Reworking an antibody against a Shewanella DUF1904 protein

The starting design is an antibody Fv, a pair of heavy and light variable domains, set against a mostly helical face of a DUF1904 domain-containing protein from Shewanella. Every structure and outcome here is a prediction, and none rests on a binding experiment.

Target sequence: MPHIRVSGIPEAAVATLSIDLLKALADICQAKPESFILDWINSNSYRDGDQIKDIAQVEVLWFPKDPETHHRAQTVIREALLKVYPGLKHVIVMFRELEPSTYYKDGQHY

Starting design: VH: QVQLQESGPGLVKPSQTLSLTCTVSGYLNVNLGMWNWIRQHPGKGLEWIGYINQNGATNYNPSLKSRVTISRDTSKNQFSLKLSSVTAADTAVYYCARFAITSSYWGQGTLVTVSS VL: DVVMTQSPLSLPVTLGQPASISCRSSQSMLDDYGNSVLEWFQQRPGQSPRLLIYGRYYRASGVPDRFSGSGSGTDFTLKISRVEAEDVGVYYCYQMREFLTTFGQGTKLEIK

Predicted structure:
Amino acid sequence: MPHIRVSGIPEAAVATLSIDLLKALADICQAKPESFILDWINSNSYRDGDQIKDIAQVEVLWFPKDPETHHRAQTVIREALLKVYPGLKHVIVMFRELEPSTYYKDGQHY
Amino acid sequence: QVQLQESGPGLVKPSQTLSLTCTVSGYLNVNLGMWNWIRQHPGKGLEWIGYINQNGATNYNPSLKSRVTISRDTSKNQFSLKLSSVTAADTAVYYCARFAITSSYWGQGTLVTVSS
Amino acid sequence: DVVMTQSPLSLPVTLGQPASISCRSSQSMLDDYGNSVLEWFQQRPGQSPRLLIYGRYYRASGVPDRFSGSGSGTDFTLKISRVEAEDVGVYYCYQMREFLTTFGQGTKLEIK
């Protein structure tokens, strides 16, 4: 079950992302949209004492994917973020690989 | 299913304000996403007019910016275009549109003629 | 201040043959992954436009696999591997960068 964690943009923008983003990612992965979880992460980022307001960070936790799937997913994520918050100078997408045998849902692992 | 429908006068006199409304039906709410107005002059290509986003912020085509206002009414699930001081050069088919990620939703377009 | 320039503006094609449409942005992207949205739209005669290609490369929902997109930097290409009669219409490239959205002039595809 993929987990998408977004920080650096307002909650309303992340709620807007949920309308189309999970469906687009599910199509890429040949999965169902209900297999995806989208979280807004409330955080403040700083550089040299100033708050950063133009960088979005996206952490994607999912099972192993090939490089083409990573590229397509980050393209979809980046464009979706720019469409809901166009003032971004940078969109950072990080993929973290989950091990199926250590991922439990309702007491059972994959 | 999401549908967009433009409404407003088909004929506007020069120097008046062109006023159009896009009614959104289906599961989407106008306070979510980016909502665009685009026009197409007779026999010509598409020209982006502007959008209103989920925060109520607006951005307009610089060539039209001084004459354009885009607003929304969440209670009616509508967003609107006002273009002031129109001339015959503003005669076009006007579209409302929402650009999703892997699809787009467009109204049918409405012809607005600016003529005395 | 971005201008999207399409070439050719008129494209007569024999049915079943490939077609290629170019789009050039007046503003260079920062890198291949850029801070911009780049898409292609199709407008069939008498219809509203529809999204054809998103993310430079990827077909929108319901778009046949004969359509493909490519490009980087300032130069982008839409290709149709085998033109069918239903492909008649005008094709627009589209860029959203920062706060501005721009369409190309359009390329009219016709069957000759």

Numbering runs sequentially along each chain rather than following an antibody scheme. Antibody residues are marked heavy or light, and all others belong to the target.

The heavy chain lies against Ile19 and Asp20, with heavy Ile101 reaching between that helix and the one carrying Val76 and Ala80. The light chain follows this second helix from His71 to Lys83 and continues onto the loop beyond. Salt bridges join heavy Arg98 to Asp20 and light Glu39 to Lys83. Each variant is made from the running best, initially this design, and compared with it.

The first change is heavy Leu28→Phe, at a CDR-H1 residue resting against Ile19. By the model, binding is about as likely as before. The ring only grazes Ile19 and Asp20, so its extra bulk apparently finds little to do. The starting design stays.

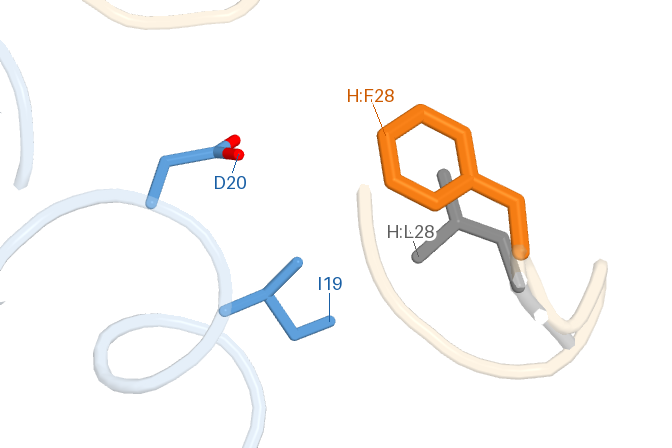
Heavy Leu28→Phe beside Ile19 and Asp20, with the old side chain gray, the new one orange and target residues blue. In every panel, a dashed line is a polar contact in that particular model; some don't hold up in repeat predictions, and the text doesn't count them.

Next, heavy Tyr27→Leu comes with light Tyr54→Asp. The heavy tyrosine brushes Ile19 and Lys23, while the light one, a framework residue, hydrogen-bonds to Arg72 and covers Val76. This variant is far less likely to bind, by the model, which cannot place it reliably. Aspartate would uncover Val76 and add negative charge near Glu79, though either change could be responsible.

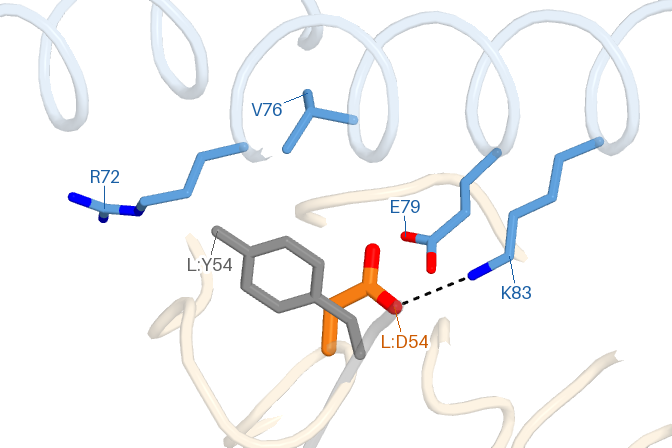
Light Tyr54→Asp with Arg72, Val76, Glu79 and Lys83.

Heavy Ala100→Pro alters a CDR-H3 residue whose backbone hydrogen-bonds to Lys83. Predicted affinity holds level. Proline keeps the bond and adds contact with Asp20, suggesting that the loop accommodates the rigid ring, but it is not adopted.

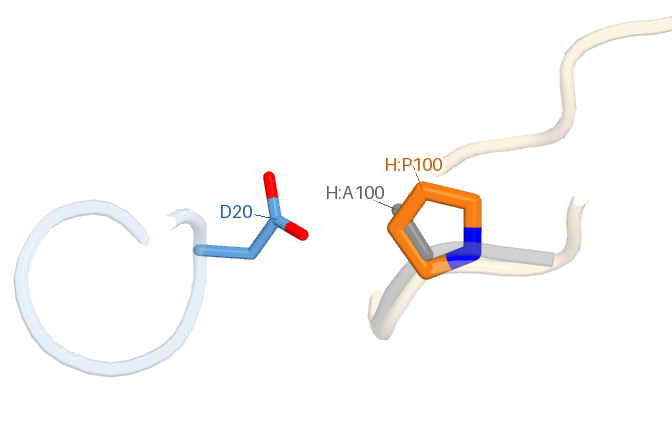
Heavy Ala100→Pro next to Asp20.

In CDR-L1, light Val37→Ile changes a side chain nestled against Glu79, Leu82 and Lys83. It is expected to enhance affinity, and the variant becomes the running best. Isoleucine meets the same residues, and its extra carbon probably fills the space between Leu82 and the aliphatic stems of its charged neighbors more snugly.

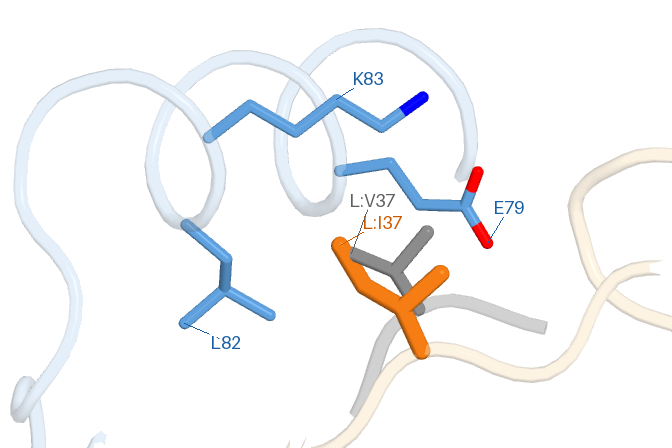
Light Val37→Ile against Glu79, Leu82 and Lys83.

Another variant combines heavy Leu32→Phe, light Ile37→Leu and light Arg59→Met. The old residues touch, respectively, Ile19, the patch around Leu82 and, faintly, Arg72. It is far inferior by the score, with no dependable binding arrangement. Leucine branches farther from the backbone than isoleucine and may suit the patch poorly, but its effect is not isolated.

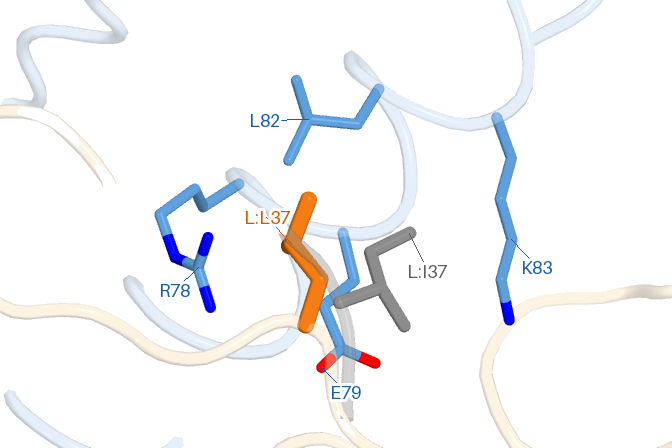
Light Ile37→Leu, overlaid on the earlier design's pose, with Arg78, Glu79, Leu82 and Lys83.

Heavy Leu32→His, at the Ile19 contact, is paired with light Glu98→Gly, at a CDR-L3 residue that skims Pro86. The model finds binding neither more nor less likely, and neither change is kept. Histidine spreads over Ala15, Thr16 and Ile19 and hydrogen-bonds to Thr16. Heavy Leu28 loses Ile19, however, which may cancel the gain.

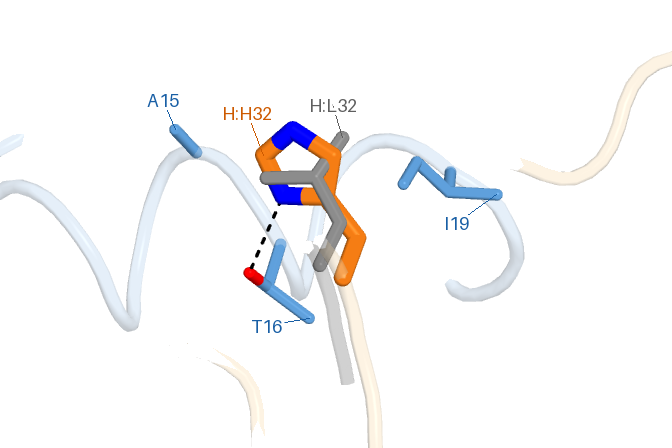
Heavy Leu32→His beside Ala15, Thr16 and Ile19.

Heavy Leu32→Pro, heavy Arg98→Glu and heavy Ile101→Asp follow together. They replace a contact with Ile19, the salt bridge to Asp20, and the side chain lodged among Asp20, Leu21, Val76 and Ala80. Affinity is expected to fall sharply, and no convincing complex emerges. New acids near Asp20, one in a largely hydrophobic groove, are a plausible cause, and proline may also distort CDR-H1.

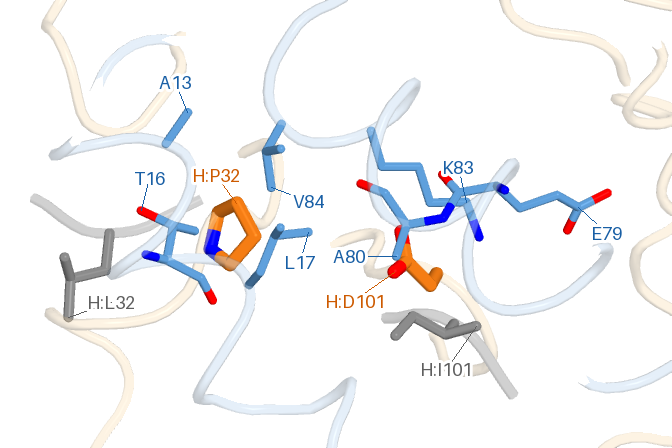
Heavy Ile101→Asp and heavy Leu32→Pro, overlaid on the earlier design's pose, with target residues including Thr16, Glu79, Ala80 and Lys83.

The next variant carries heavy Tyr51→Trp, heavy Arg98→Ser and light Gly55→Asn. The tyrosine just reaches Pro86, the arginine pairs with Asp20, and the glycine's backbone bonds to Glu79. The result is inferior by the score. Tryptophan gains a fuller contact with Pro86, but serine holds nothing steadily, and asparagine leans on Glu79 without the backbone bond. The antibody shifts, losing contacts with Ile19 and Lys23, perhaps because the salt bridge is gone or the new side chains need room.

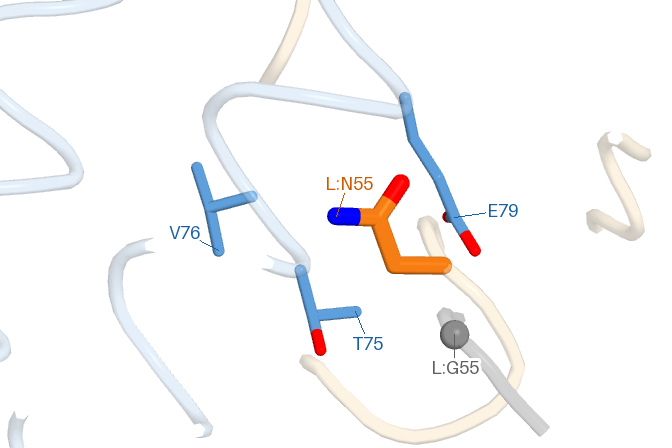
Light Gly55→Asn with Thr75, Val76 and Glu79.

Heavy Leu32→Phe returns, now with light Asn35→Gly and light Tyr57→Arg. The leucine touches Ile19 and the tyrosine His71, while the asparagine lies on Leu82 and hydrogen-bonds to Arg78 and the Lys89 backbone. Expected affinity is essentially unchanged, so the running best stands. Phenylalanine covers Ala15, Thr16 and Ile19, and arginine forms a salt bridge with Glu68 and a hydrogen bond with His71. These gains may offset the bonds that glycine gives up. Evidently heavy Phe32 can be accommodated, which points toward the light-chain changes in its earlier variant.

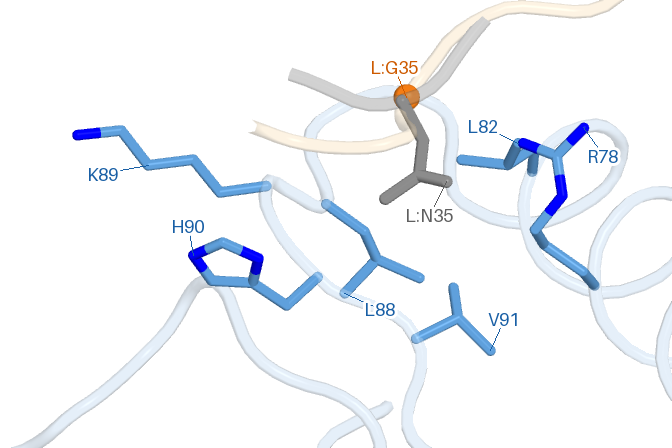
Light Asn35→Gly near Arg78, Leu82 and Lys89.

Light Ile37→Ala shortens the side chain touching Glu79, Leu82 and Lys83. By the model, this makes binding much less likely, and the antibody's placement becomes uncertain. With nothing else changed, this is good evidence that the patch needs more than a methyl group to cover it.

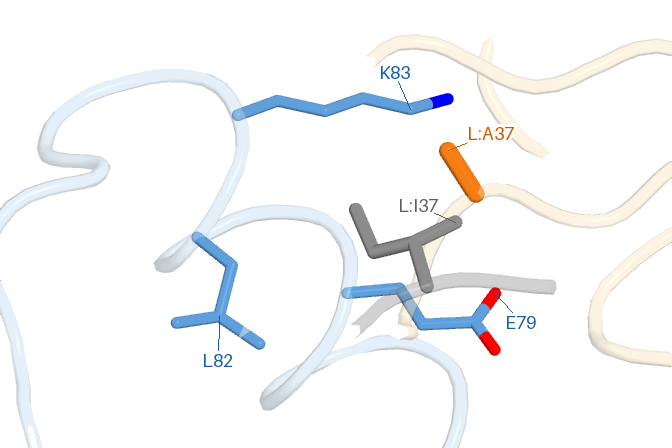
Light Ile37→Ala facing Glu79, Leu82 and Lys83.

Heavy Gln54→Met and light Tyr57→Trp change a CDR-H2 residue bonded to the Val84 backbone and a CDR-L2 residue resting on His71. Together they are expected to reduce affinity. Methionine reaches Ala12, Ala13 and Tyr85, and tryptophan spans His71, Arg72 and Thr75. Yet the Val84 bond goes, and CDR-H1 loses contacts with Ile19 and Lys23, so the new packing may come at the expense of the overall fit.

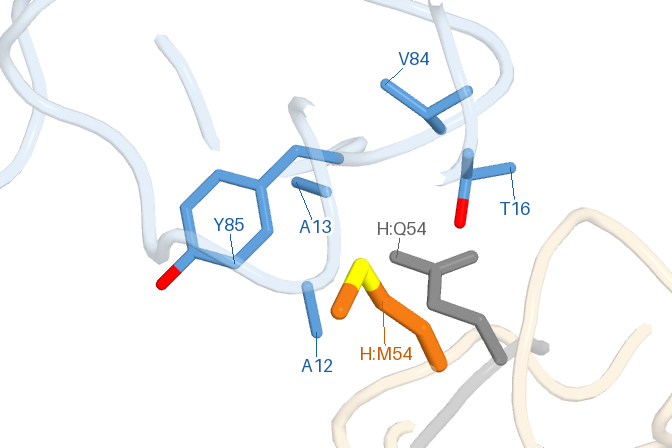
Heavy Gln54→Met with Ala12, Ala13, Val84 and Tyr85.

Then come heavy Leu28→Asn, light Ile37→Glu and light Phe99→Lys, whose original side chains meet Ile19, the Leu82 patch, and Pro86 and Gly87, respectively. The variant is greatly inferior by the score and has no trustworthy docked position. Each change makes a hydrophobic contact polar, and glutamate beside Glu79 looks especially unfavorable, although the blame cannot be divided.

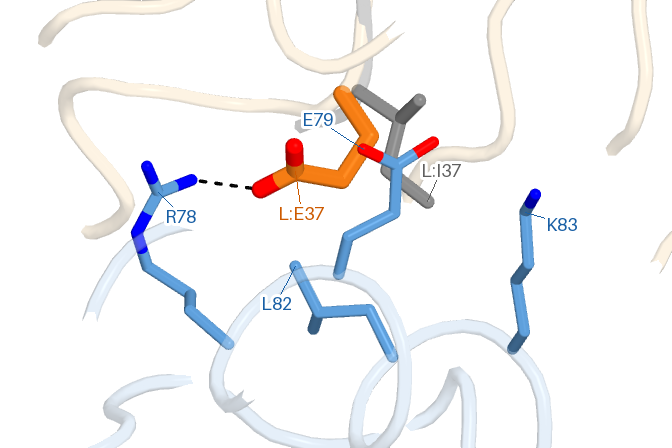
Light Ile37→Glu with Arg78, Glu79, Leu82 and Lys83.

A chemically conservative set consists of heavy Ile101→Leu in the groove between the helices, light Ile37→Val on the Leu82 patch, and light Tyr54→Phe over Val76. It is expected to reduce affinity greatly. Leucine still reaches Leu21 and Ala80 but loses Val76, phenylalanine makes no lasting contact, and valine misses Glu79. Valine served in the starting design, so the loss of both these contacts with Val76 may be the larger problem.

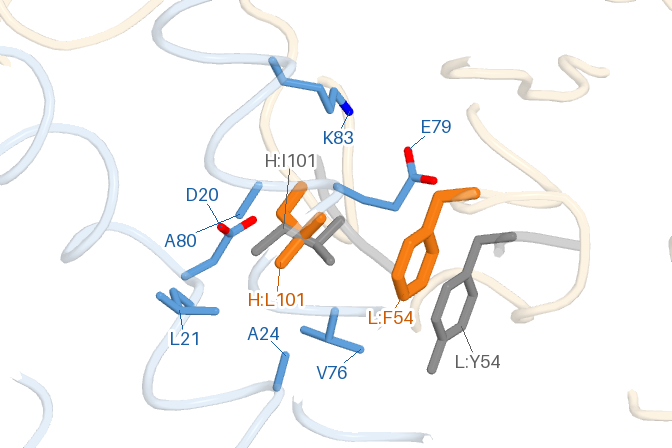
Heavy Ile101→Leu and light Tyr54→Phe with Asp20, Leu21, Val76, Glu79 and Ala80.

Heavy Gln54→Tyr replaces the residue bonded to the Val84 backbone, and heavy Thr102→Met one in faint contact with Ala24 and Val76. The variant is more likely to bind, by the model, and takes over as the running best. Tyrosine lies across Ala12, Ala13, Thr16 and Val84, methionine settles against Ala24, and heavy Asn53 picks up a bond to the Val84 backbone. Small target side chains probably leave room for these larger partners, though neither change is tested alone.

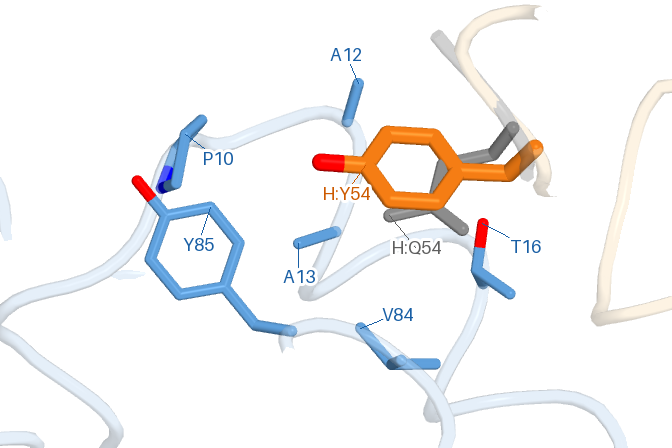
Heavy Gln54→Tyr with Ala12, Ala13, Thr16 and Val84.

Light Glu98→Gly is now tried by itself, removing the side chain that skims Pro86. The score cannot separate it from the running best, which stays. Glycine remains just as marginal a neighbor of Pro86, suggesting that little depends on this side chain here.

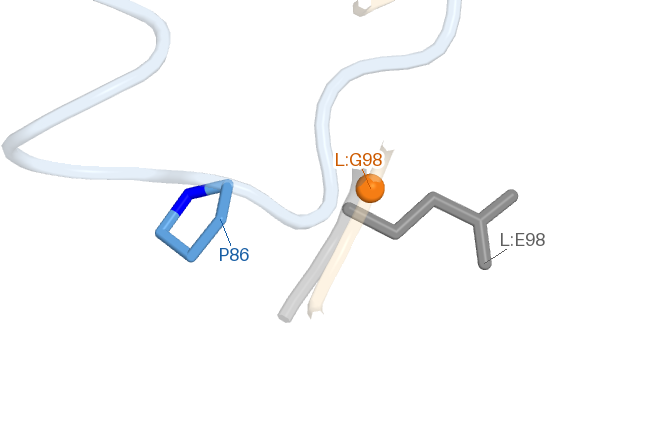
Light Glu98→Gly near Pro86.

Heavy Leu32→Ile, at Ile19, accompanies light Tyr58→Leu, where the tyrosine hydrogen-bonds to His71 and lies along His71, Arg72 and Thr75. Binding is far less likely, by the model. Isoleucine preserves the Ile19 contact, but leucine loses His71. Light Tyr54 also loses its bond to Arg72, and heavy Ile101 its contact with Val76. The missing tyrosine is the likelier cause, since its ring and hydroxyl may steady this whole stretch.

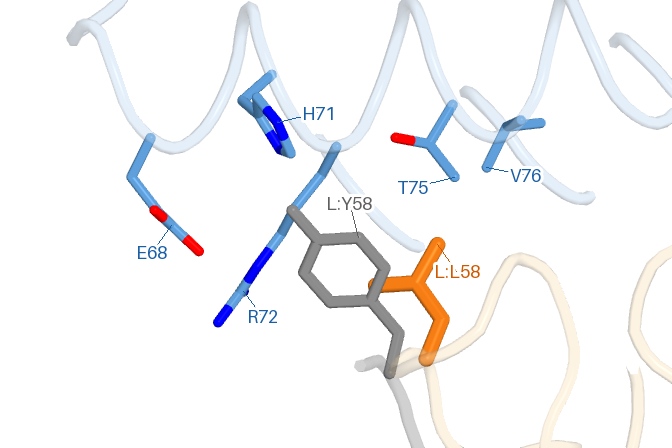
Light Tyr58→Leu with His71, Arg72, Thr75 and Val76.

Heavy Leu32→His is revisited with light Ser36→Gly and light Arg56→Ile. The leucine touches Ile19, the serine's backbone bonds to Arg78, and the arginine has no regular target partner. This variant is superior by the score and becomes the running best. Histidine retains Ile19 and hydrogen-bonds to Thr16, as does the backbone of heavy Gly33. Glycine keeps the Arg78 bond, and isoleucine stays clear of the target. The Thr16 bonds may help, but histidine brought no net gain earlier, so its companions or the altered background could matter too.

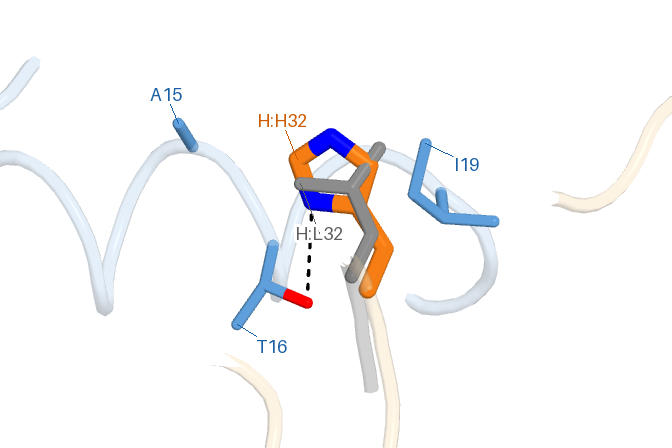
Heavy Leu32→His with Ala15, Thr16 and Ile19.

Heavy Ile101→Val and heavy Met102→Ala trim the side chains in the groove and against Ala24, while light Asn35→Leu replaces the hydrogen-bonding partner of Arg78 and Lys89. Predicted affinity stays about level, and these changes are left behind. Valine gives up Leu21 but holds Asp20, Val76 and Ala80, and alanine hardly reaches Ala24. Leucine trades hydrogen bonds for packing against Leu82, Lys89 and His90. Keeping Val76 covered may be why this variant fares differently from the one with heavy Leu101.

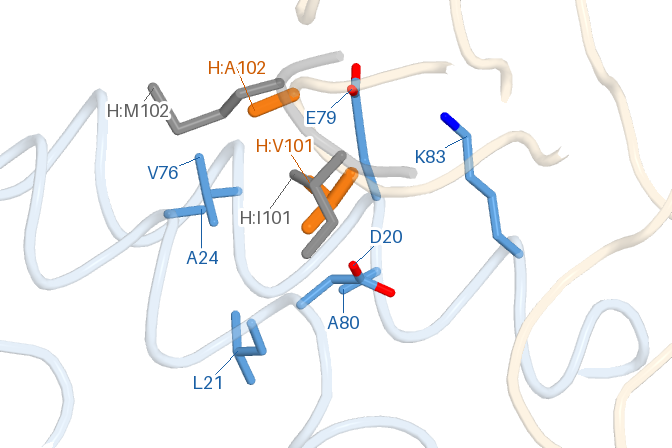
Heavy Ile101→Val and heavy Met102→Ala with Asp20, Leu21, Ala24, Val76 and Ala80.

The best design overall carries heavy Leu32→His, Gln54→Tyr and Thr102→Met, together with light Ser36→Gly, Val37→Ile and Arg56→Ile. It is far more likely to bind than the starting design, by the model, and its interface is predicted with confidence.

Final design: VH: QVQLQESGPGLVKPSQTLSLTCTVSGYLNVNHGMWNWIRQHPGKGLEWIGYINYNGATNYNPSLKSRVTISRDTSKNQFSLKLSSVTAADTAVYYCARFAIMSSYWGQGTLVTVSS VL: DVVMTQSPLSLPVTLGQPASISCRSSQSMLDDYGNGILEWFQQRPGQSPRLLIYGIYYRASGVPDRFSGSGSGTDFTLKISRVEAEDVGVYYCYQMREFLTTFGQGTKLEIK

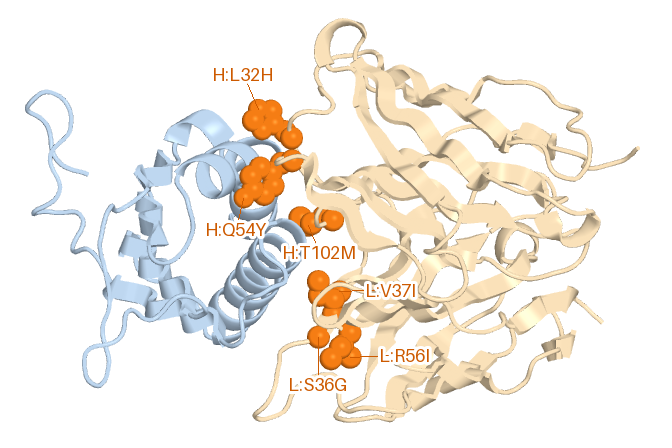
The final complex, with the target pale blue, the antibody pale orange and side chains that differ from the start as orange spheres.

The predictions favor a binder that covers this target's hydrophobic patches and satisfies the polar groups around them. The clearest preference is isoleucine at light position 37, against Glu79, Leu82 and Lys83, where valine does less well and alanine far worse. Evidence from combined changes favors isoleucine or valine at heavy 101, reaching Val76 and Ala80, and tyrosines at light 54 and 58, which offer both packing and hydrogen bonds along the helix from His71 to Val76.

The predictions also support keeping heavy Arg98 opposite Asp20, light Glu39 opposite Lys83, and light Gly55 with its backbone bond to Glu79. Tyrosine at heavy 54 suits the surface around Ala12 and Val84, and histidine at heavy 32 supplies a partner for Thr16. Heavy 100 and 102 and light 35 and 98 appear more forgiving. What to avoid, by the model, is new negative charge near Asp20 or Glu79, leaving Val76 or Leu82 uncovered, and added bulk that wins local contacts while loosening the rest of the interface.